# Mutants of a minibinder designed against YtxJ

The target was the bacillithiol system redox-active protein YtxJ from Bacteroidota.

Target sequence: MKFLKSFFSKQEGEIATSELDWVQLTTEEQLSILDDASALHPQLIYKHSTQCGISSVILRNFSSKEGHPESGINYFVLDLLRYRNLSNAIAEKYGVTHQSPQILIIKDGLIVAHASHSGILEMDINEFA

Starting binder sequence: MTKKELIKKMIELSEKIKKNPEEYPDGALDKIDEQFDETEEVKKSGMSFGDLQLEKFKEYEKHADEYGGNYKQIEIDALKDMLND

In silico complex, binder last:
């Protein structure tokens, strides 16, 4: 995963930090599976744009910040430029106007929270686990 | 390459992407960010360029209504402000 490797380069220092287990969201089959899985655990989707310099910075800061549960939530990252149809399908399925960058949290097949741009960093993900 | 030269490259590329987004490959801006993180200036400060950019972006984002929600222009103007720091 070139993006994730590039994003987590050497600025983290030596201290072991809890890094999120990001899964690339690339197919509608994965979207259907995460939608079904949301009945058991919340699912988080990060819509990432490689044409938005801030998107990479926000993703890194989001991944390293406090407010993530130890378990019980799945994290997905979507490359908006490569998978525009999937991004559109998500916006249509959950009824959230597309923004870049954007996070969506799905529980029981329904959106329960979303945020965009710097607002992503203000969200306490523990509230949804 | 100096910090200011890299910021100028980011502004130029961001302006070109704004005008013709279909013409630019994935990750073009990420490559410039990587060059910034290798500079001595960043290594001395302990803050990545992205962290500095985010701080300035948040400042400009407060005026998103004045931009009509044009977040690409917010990003560009924040970079231009950083160039003059």
């Amino acid at each position: 995963m070139k993006f994730l490797k590039s994003f987590f380069s050497k600025q983290e220092g030596e201290i072991a930090t809890s890094e999120l287990d990001w899964v690339q969201l690339t197919t509608e089959e994965q979207l259907s599976i995460l939608d079904d899985a949301s009945a058991l655990h919340p699912q988080l989707i990060y819509k990432h744009s490689t044409q938005c310099g801030i998107s990479s910075v926000i993703l890194r800061n989001f991944s390293s910040k406090e407010g993530h549960p130890e378990s019980g939530i799945n994290y997905f990252v979507l490359d908006l430029l490569r998978y525009r149809n999937l991004s559109n399908a998500i916006a249509e399925k959950y009824g959230v106007t597309h923004q870049s960058p954007q996070i969506l949290i799905i529980k029981d097949g329904l959106i329960v929270a979303h945020a965009s741009h710097s607002g992503i960093l203000e969200m306490d993900i523990n509230e949804f686990a | 390459m100096t910090k200011k030269e890299l910021i100028k490259k980011m502004i130029e590329l961001s302006e070109k992407i704004k005008k013709n987004p279909e013409e630019y490959p994935d990750g073009a801006l990420d490559k410039i960010d990587e060059q910034f993180d290798e500079t001595e200036e960043v290594k001395k400060s302990g803050m990545s360029f992205g962290d500095l950019q985010l701080e300035k972006f948040k400042e400009y984002e407060k005026h998103a209504d004045e931009y009509g929600g044009n977040y690409k222009q917010i990003e560009i103007d924040a970079l231009k402000d950083m160039l003059n720091d």

All structures and binding effects described here were predicted by computation, and none was measured experimentally.

## 1. Gly50 to Ile and Glu75 to Trp

Binder Gly50, in helix 4, grazed target Val57 and Arg60. Binder Glu75, in helix 5, hydrogen-bonded to the backbone of target Gly53 and lay against target Ile54. The mutant scored far below the starting sequence, which remained the working design. It could not be placed reliably on the target. Both mutations added bulk at the interface, and tryptophan lacks the carboxylate that can accept a backbone hydrogen bond, so either could have been responsible.

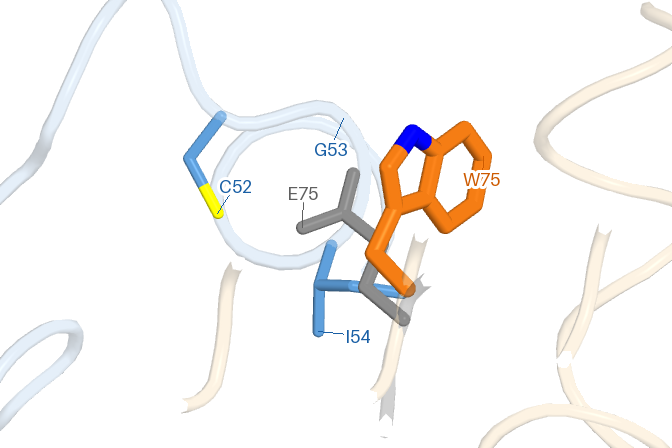
Glu75 to Trp near target Cys52, Gly53 and Ile54, with the old side chain in gray, the new one in orange and target residues in blue. Throughout, dashed lines are the polar contacts of just the one model drawn; a bond that most other predictions lack is treated as absent in the text.

## 2. Leu29 to Asn and Gly50 to Ile

Binder Leu29, in helix 2, rested on target Cys52, while binder Gly50 lay at the edge of target Val57 and Arg60. The pair was predicted to be harmful and was not kept. The binding arrangement was again uncertain. Asparagine may have been too polar to replace the leucine, or isoleucine too large for the space at position 50.

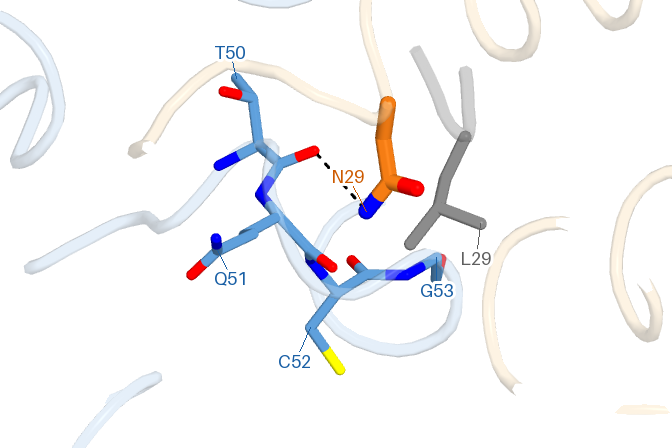
Leu29 to Asn near target Thr50, Gln51, Cys52 and Gly53.

## 3. Asp26 to Gln

Binder Asp26, in a loop, touched target Thr50 and sat close to the like charge of target Asp79. The mutation was predicted to be neutral, and Asp26 stayed. Gln26 lay against target Leu81 and Arg82 instead. Any relief of charge repulsion was apparently small, or was offset by the move away from Thr50.

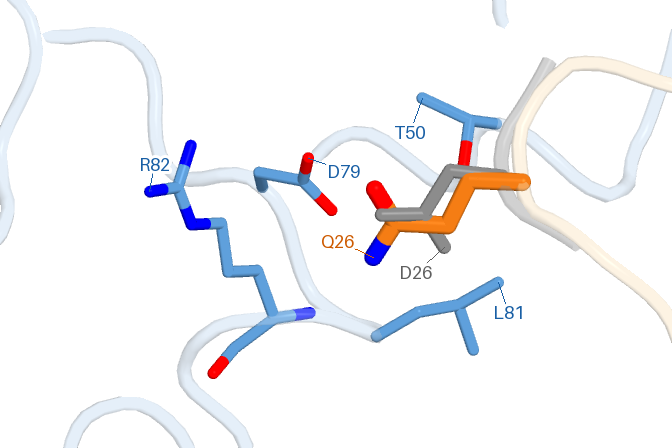
Asp26 to Gln with target Thr50, Asp79, Leu81 and Arg82.

## 4. Tyr24 to Phe

Binder Tyr24, a loop residue, made only glancing contact with target Gln51. The mutant scored level with the working design and was not adopted. Phe24 brushed Gln51 in the same way, suggesting that the tyrosine hydroxyl contributed little.

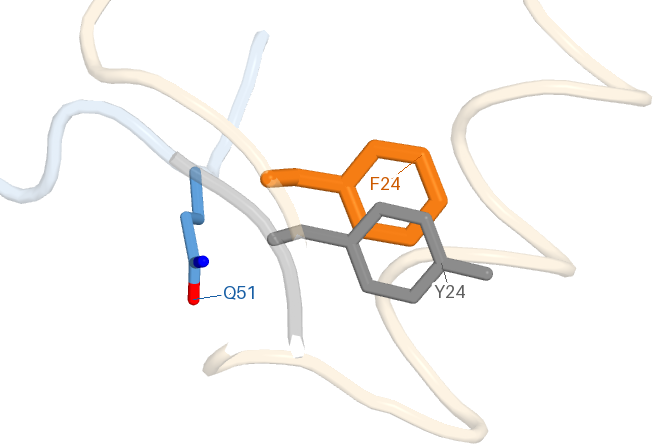
Tyr24 to Phe beside target Gln51.

## 5. Asp37 to Tyr

Binder Asp37, in helix 2, had no consistent partner on the target. Its replacement was predicted to be harmless but no improvement, so Asp37 was retained. Tyr37 found no lasting contact either, probably because this position lay outside the binding surface.

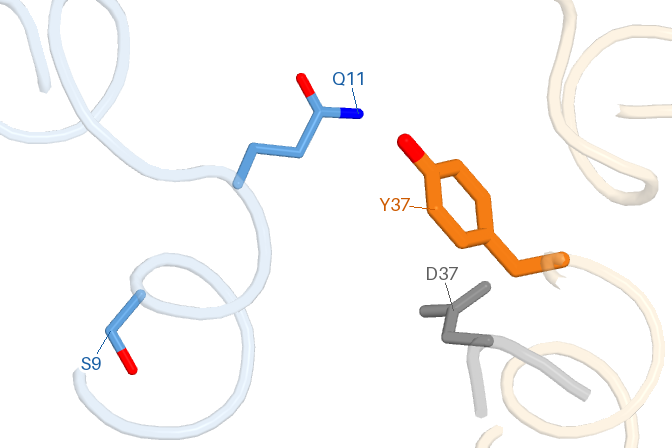
Asp37 to Tyr, shown with target Ser9 and Gln11.

## 6. Asp51 to Phe

Binder Asp51, in helix 4, formed a salt bridge with target Arg60 and a hydrogen bond with target Asn61. The mutant was expected to bind about as well as the working design, which was left unchanged. Phe51 made no persistent target contact, but binder Asp33 took up a salt bridge with Arg60, and binder Gly27 formed a backbone-to-backbone hydrogen bond with target Thr50. These bonds may have compensated for those lost.

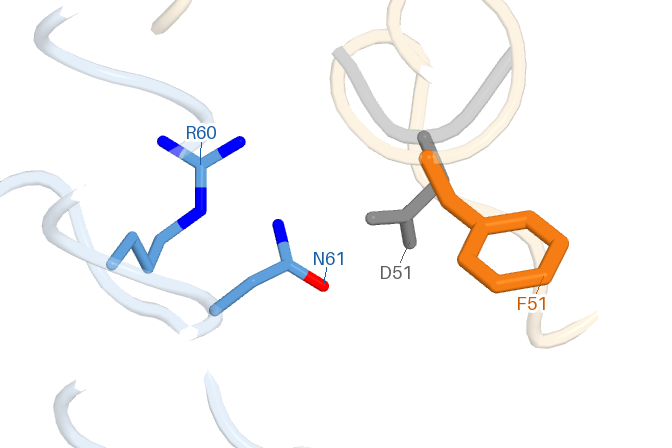
Asp51 to Phe near target Arg60 and Asn61.

## 7. Tyr24 to Thr

Binder Tyr24, at the fringe of target Gln51, was replaced by a small polar residue. This mutation was predicted to be beneficial, and the mutant became the working design. Thr24 still only skimmed Gln51. Binder Glu61 lost its bond to the backbone of target Ser118, and binder Glu75 no longer lay against target Ile54, so the contacts did not explain the gain. Since phenylalanine had made no difference, the loop may have been better suited by a small side chain than by a ring.

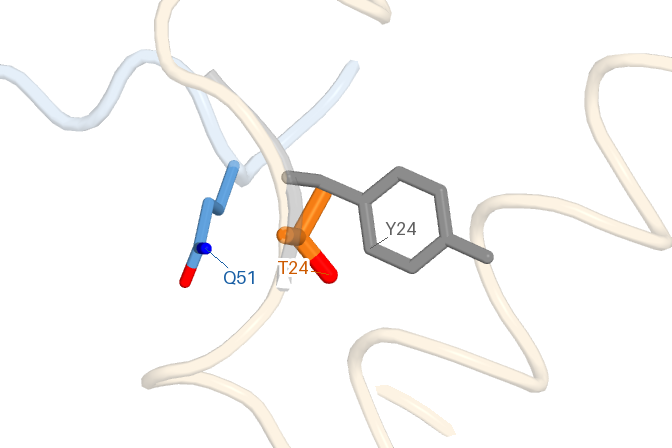
Tyr24 to Thr beside target Gln51.

## 8. Asp51 to Thr and Glu75 to Leu

In the working design, binder Asp51 paired with target Arg60, and binder Glu75 bonded to the backbone of target Gly53. The double mutant was expected to be a much weaker binder and was discarded. No dependable binding position emerged. Position 51 had already tolerated losing its charge, which cast more suspicion on Leu75, whose side chain cannot form hydrogen bonds. Neither mutation was tested alone, however.

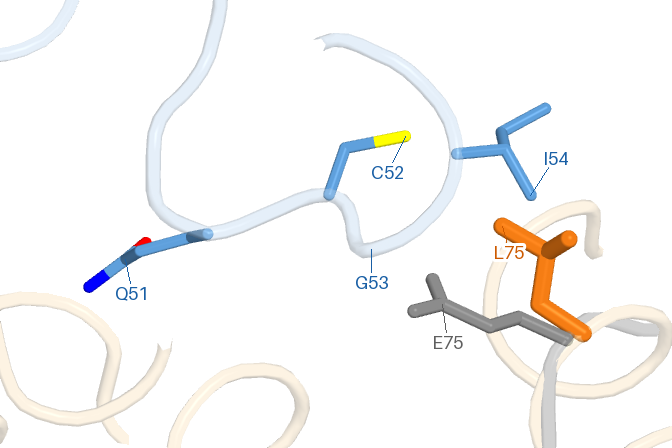
Glu75 to Leu, with the mutant overlaid on the earlier design's pose, near target Gln51, Cys52, Gly53 and Ile54.

## 9. Tyr71 to Ser and Lys72 to Leu

In helix 5, binder Tyr71 leaned on target His117, and binder Lys72 hydrogen-bonded to the backbone of target Gln51. Together the mutations were predicted to be strongly deleterious, and both were dropped. The mutant had no well-defined place on the target. Serine offers little surface to a histidine ring, and leucine lacks an amino group to donate to a backbone carbonyl. Either loss, or both, may have loosened this helix from the target.

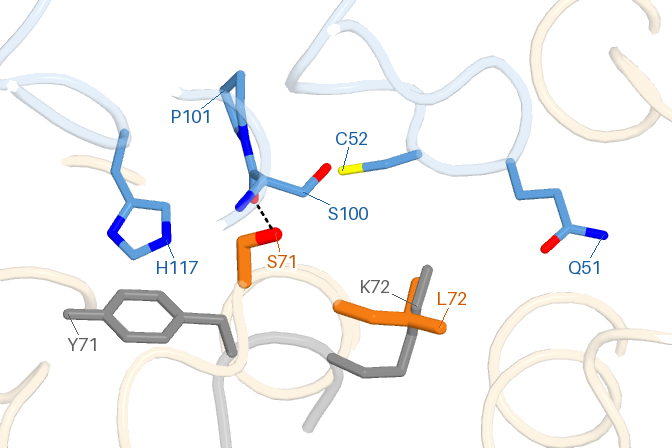
Tyr71 to Ser and Lys72 to Leu with target Gln51, Cys52, Ser100, Pro101 and His117.

## 10. Glu61 to Asp

Binder Glu61, in helix 4, hydrogen-bonded to target Ser118. The mutant scored below the working design, so glutamate was kept. Asp61 still bonded to Ser118. Elsewhere, binder Asp30 gained a hydrogen bond to target Ser56, while binder Asp26 lost one to target Thr50. The shorter side chain may have needed a less favorable fit to reach the serine, although the contacts gave no clear cause.

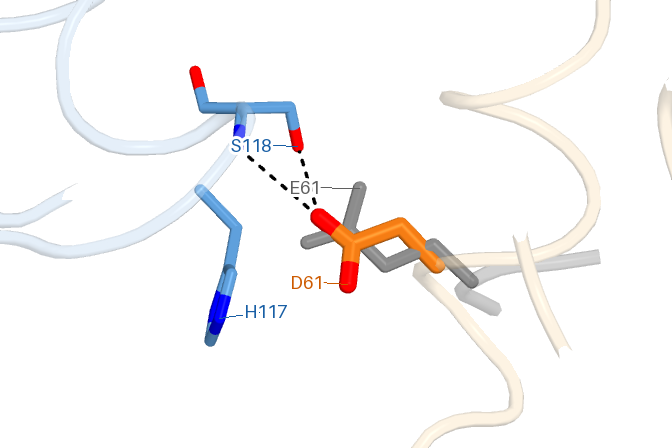
Glu61 to Asp near target His117 and Ser118.

## 11. Asp51 to Asn

Binder Asp51, the salt-bridge partner of target Arg60, was exchanged for its uncharged counterpart. The mutation was predicted to be neutral and was not carried forward. Asn51 hydrogen-bonded to target Asn61. Binder Ser48 lost its bond to Arg60, but binder Asp33 paired with that arginine and binder Asp30 bonded to target Ser56. As with Phe51, a second aspartate seemed able to take over the salt bridge.

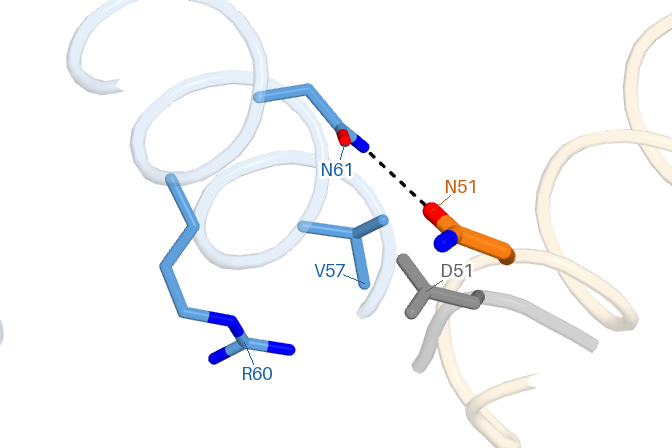
Asp51 to Asn with target Val57, Arg60 and Asn61.

## 12. Gln53 to Phe

Binder Gln53, in helix 4, lay against target Ile54. The mutant was expected to be a stronger binder and became the working design. Phe53 covered both Gly53 and Ile54 of the target, and the binder shifted position. Binder Leu29 met target Gly53, binder Leu54 reached target Leu121, and binder Asp30 bonded to target His48, while binder Ser48 lost its bond to target Arg60. Glycine leaves the backbone exposed, and a flat, nonpolar ring probably covered it and the adjacent isoleucine better than a polar amide could.

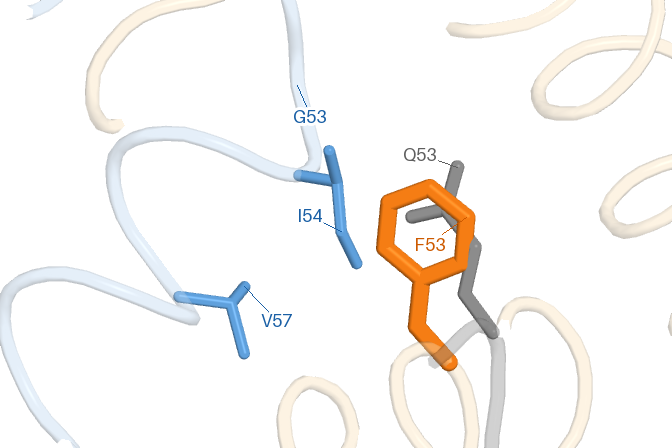
Gln53 to Phe with target Gly53, Ile54 and Val57.

## 13. Met10 to Lys and Phe36 to Leu

Neither binder Met10, in helix 1, nor binder Phe36, in helix 2, touched the target consistently. The pair was predicted to be helpful, and both mutations joined Thr24 and Phe53 in the working design. Lys10 just reached target Gly53, and Leu36 made no regular contact. The binder shifted again, so that its Ser48 bonded to target Arg60 and its Asp51 to target Asn61. Binder Leu29 left target Gly53, and binder Asp30 left target His48 and Thr50. The benefit was probably indirect, perhaps through altered packing of the binder's helices, and could not be assigned to either mutation.

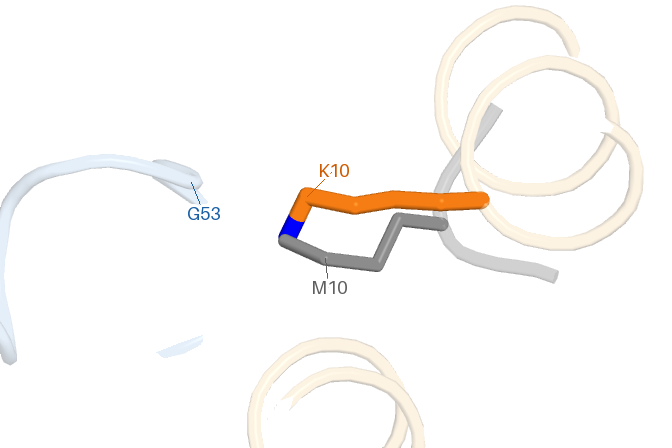
Met10 to Lys near target Gly53.

## 14. Ile17 to Tyr

Binder Ile17, in helix 1, rested against target Gln51. The mutant scored about the same as the working design, and isoleucine stayed. Tyr17 kept the contact. Backbone hydrogen bonds appeared from binder Asn20 to Gln51 and from binder Pro21 and Glu22 to target Arg84. Binder Asp26 moved away from target Asp79 but lost its bond to target Thr50, and binder Lys72 lost its bond to the Gln51 backbone. The gains and losses appeared to cancel.

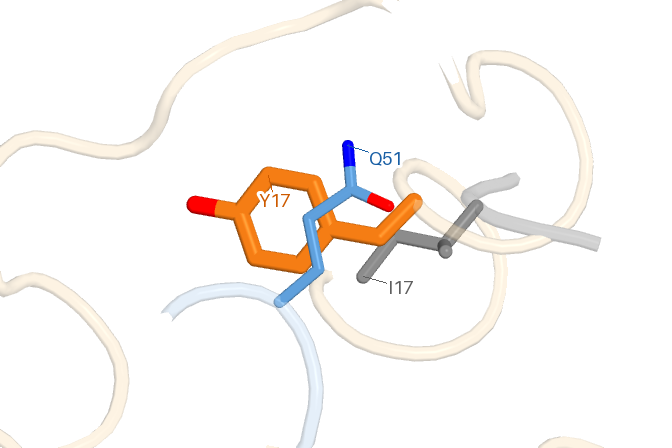
Ile17 to Tyr beside target Gln51.

## 15. Asp33 to Ser and Glu61 to Lys

Binder Asp33, in helix 2, lightly touched target Gly53, and binder Glu61 bonded to target Ser118. This combination was predicted to be very harmful and was rejected. Ser33 had no stable contact, and Lys61 only brushed target residues Ser116 to Gly119, without the hydrogen bond. Replacing an acceptor with a long, positively charged donor was a plausible cause, but the loss of Asp33 may also have mattered.

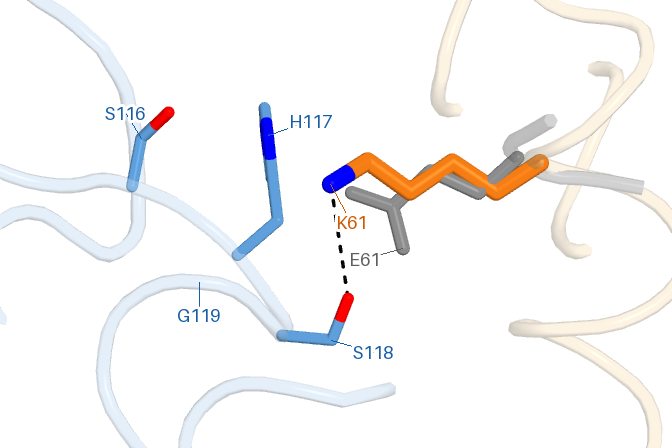
Glu61 to Lys with target Ser116, His117, Ser118 and Gly119.

## 16. Pro21 to Arg and Glu61 to Gln

Binder Pro21, in a loop, hydrogen-bonded through its backbone to target Gln51, and binder Glu61 bonded to target Ser118. The mutant was expected to be a weaker binder, and the working design was retained. Arg21 and Gln61 preserved both bonds, so the contacts did not account for the decline. Losing proline may have made the loop more flexible, or a neutral amide may have been a poorer partner for serine than a carboxylate.

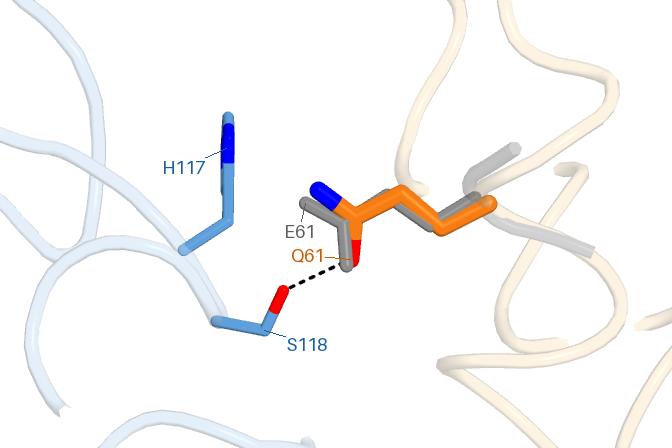
Glu61 to Gln near target His117 and Ser118.

## The final design and what the target favored

The best design carried Met10 to Lys, Tyr24 to Thr, Phe36 to Leu and Gln53 to Phe. It scored far above the starting design, and its interface was predicted with confidence.

Final binder sequence: MTKKELIKKKIELSEKIKKNPEETPDGALDKIDEQLDETEEVKKSGMSFGDLFLEKFKEYEKHADEYGGNYKQIEIDALKDMLND

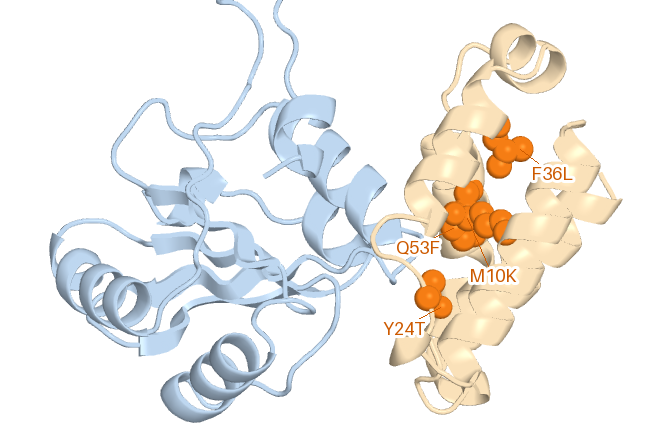
The final complex, with the target in pale blue, the binder in pale orange and side chains that differ from the start as orange spheres.

The predictions favored nonpolar cover for target Gly53, Ile54, Val57 and Ile58, supplied by binder Phe53, Leu54 and Phe57. An aromatic ring at position 53 was the clearest gain at a direct contact. Binder Ile17 and Leu29 rested on target Gln51, Tyr71 on target His117, and Lys58 on target Ser118. A small threonine was preferred to a ring at binder position 24, and Lys10 and Leu36 were favored as a pair.

Around this patch, the predictions favored keeping polar partners: binder Lys72 and Glu75 for the backbone of target Gln51 and Gly53, and binder Glu61 for target Ser118. Every mutant that altered these positions or Tyr71 scored lower, although only Glu61 to Asp was tested alone. Binder Asp26 and Asp30 bonded to target Thr50 and Ser56, and Ser48 and Asp51 to target Arg60, but positions 26 and 51 tolerated uncharged residues. The changes to avoid, on this mostly paired evidence, were hydrophobic residues at binder positions 72 and 75, a shorter or positively charged side chain at 61, and isoleucine in place of Gly50.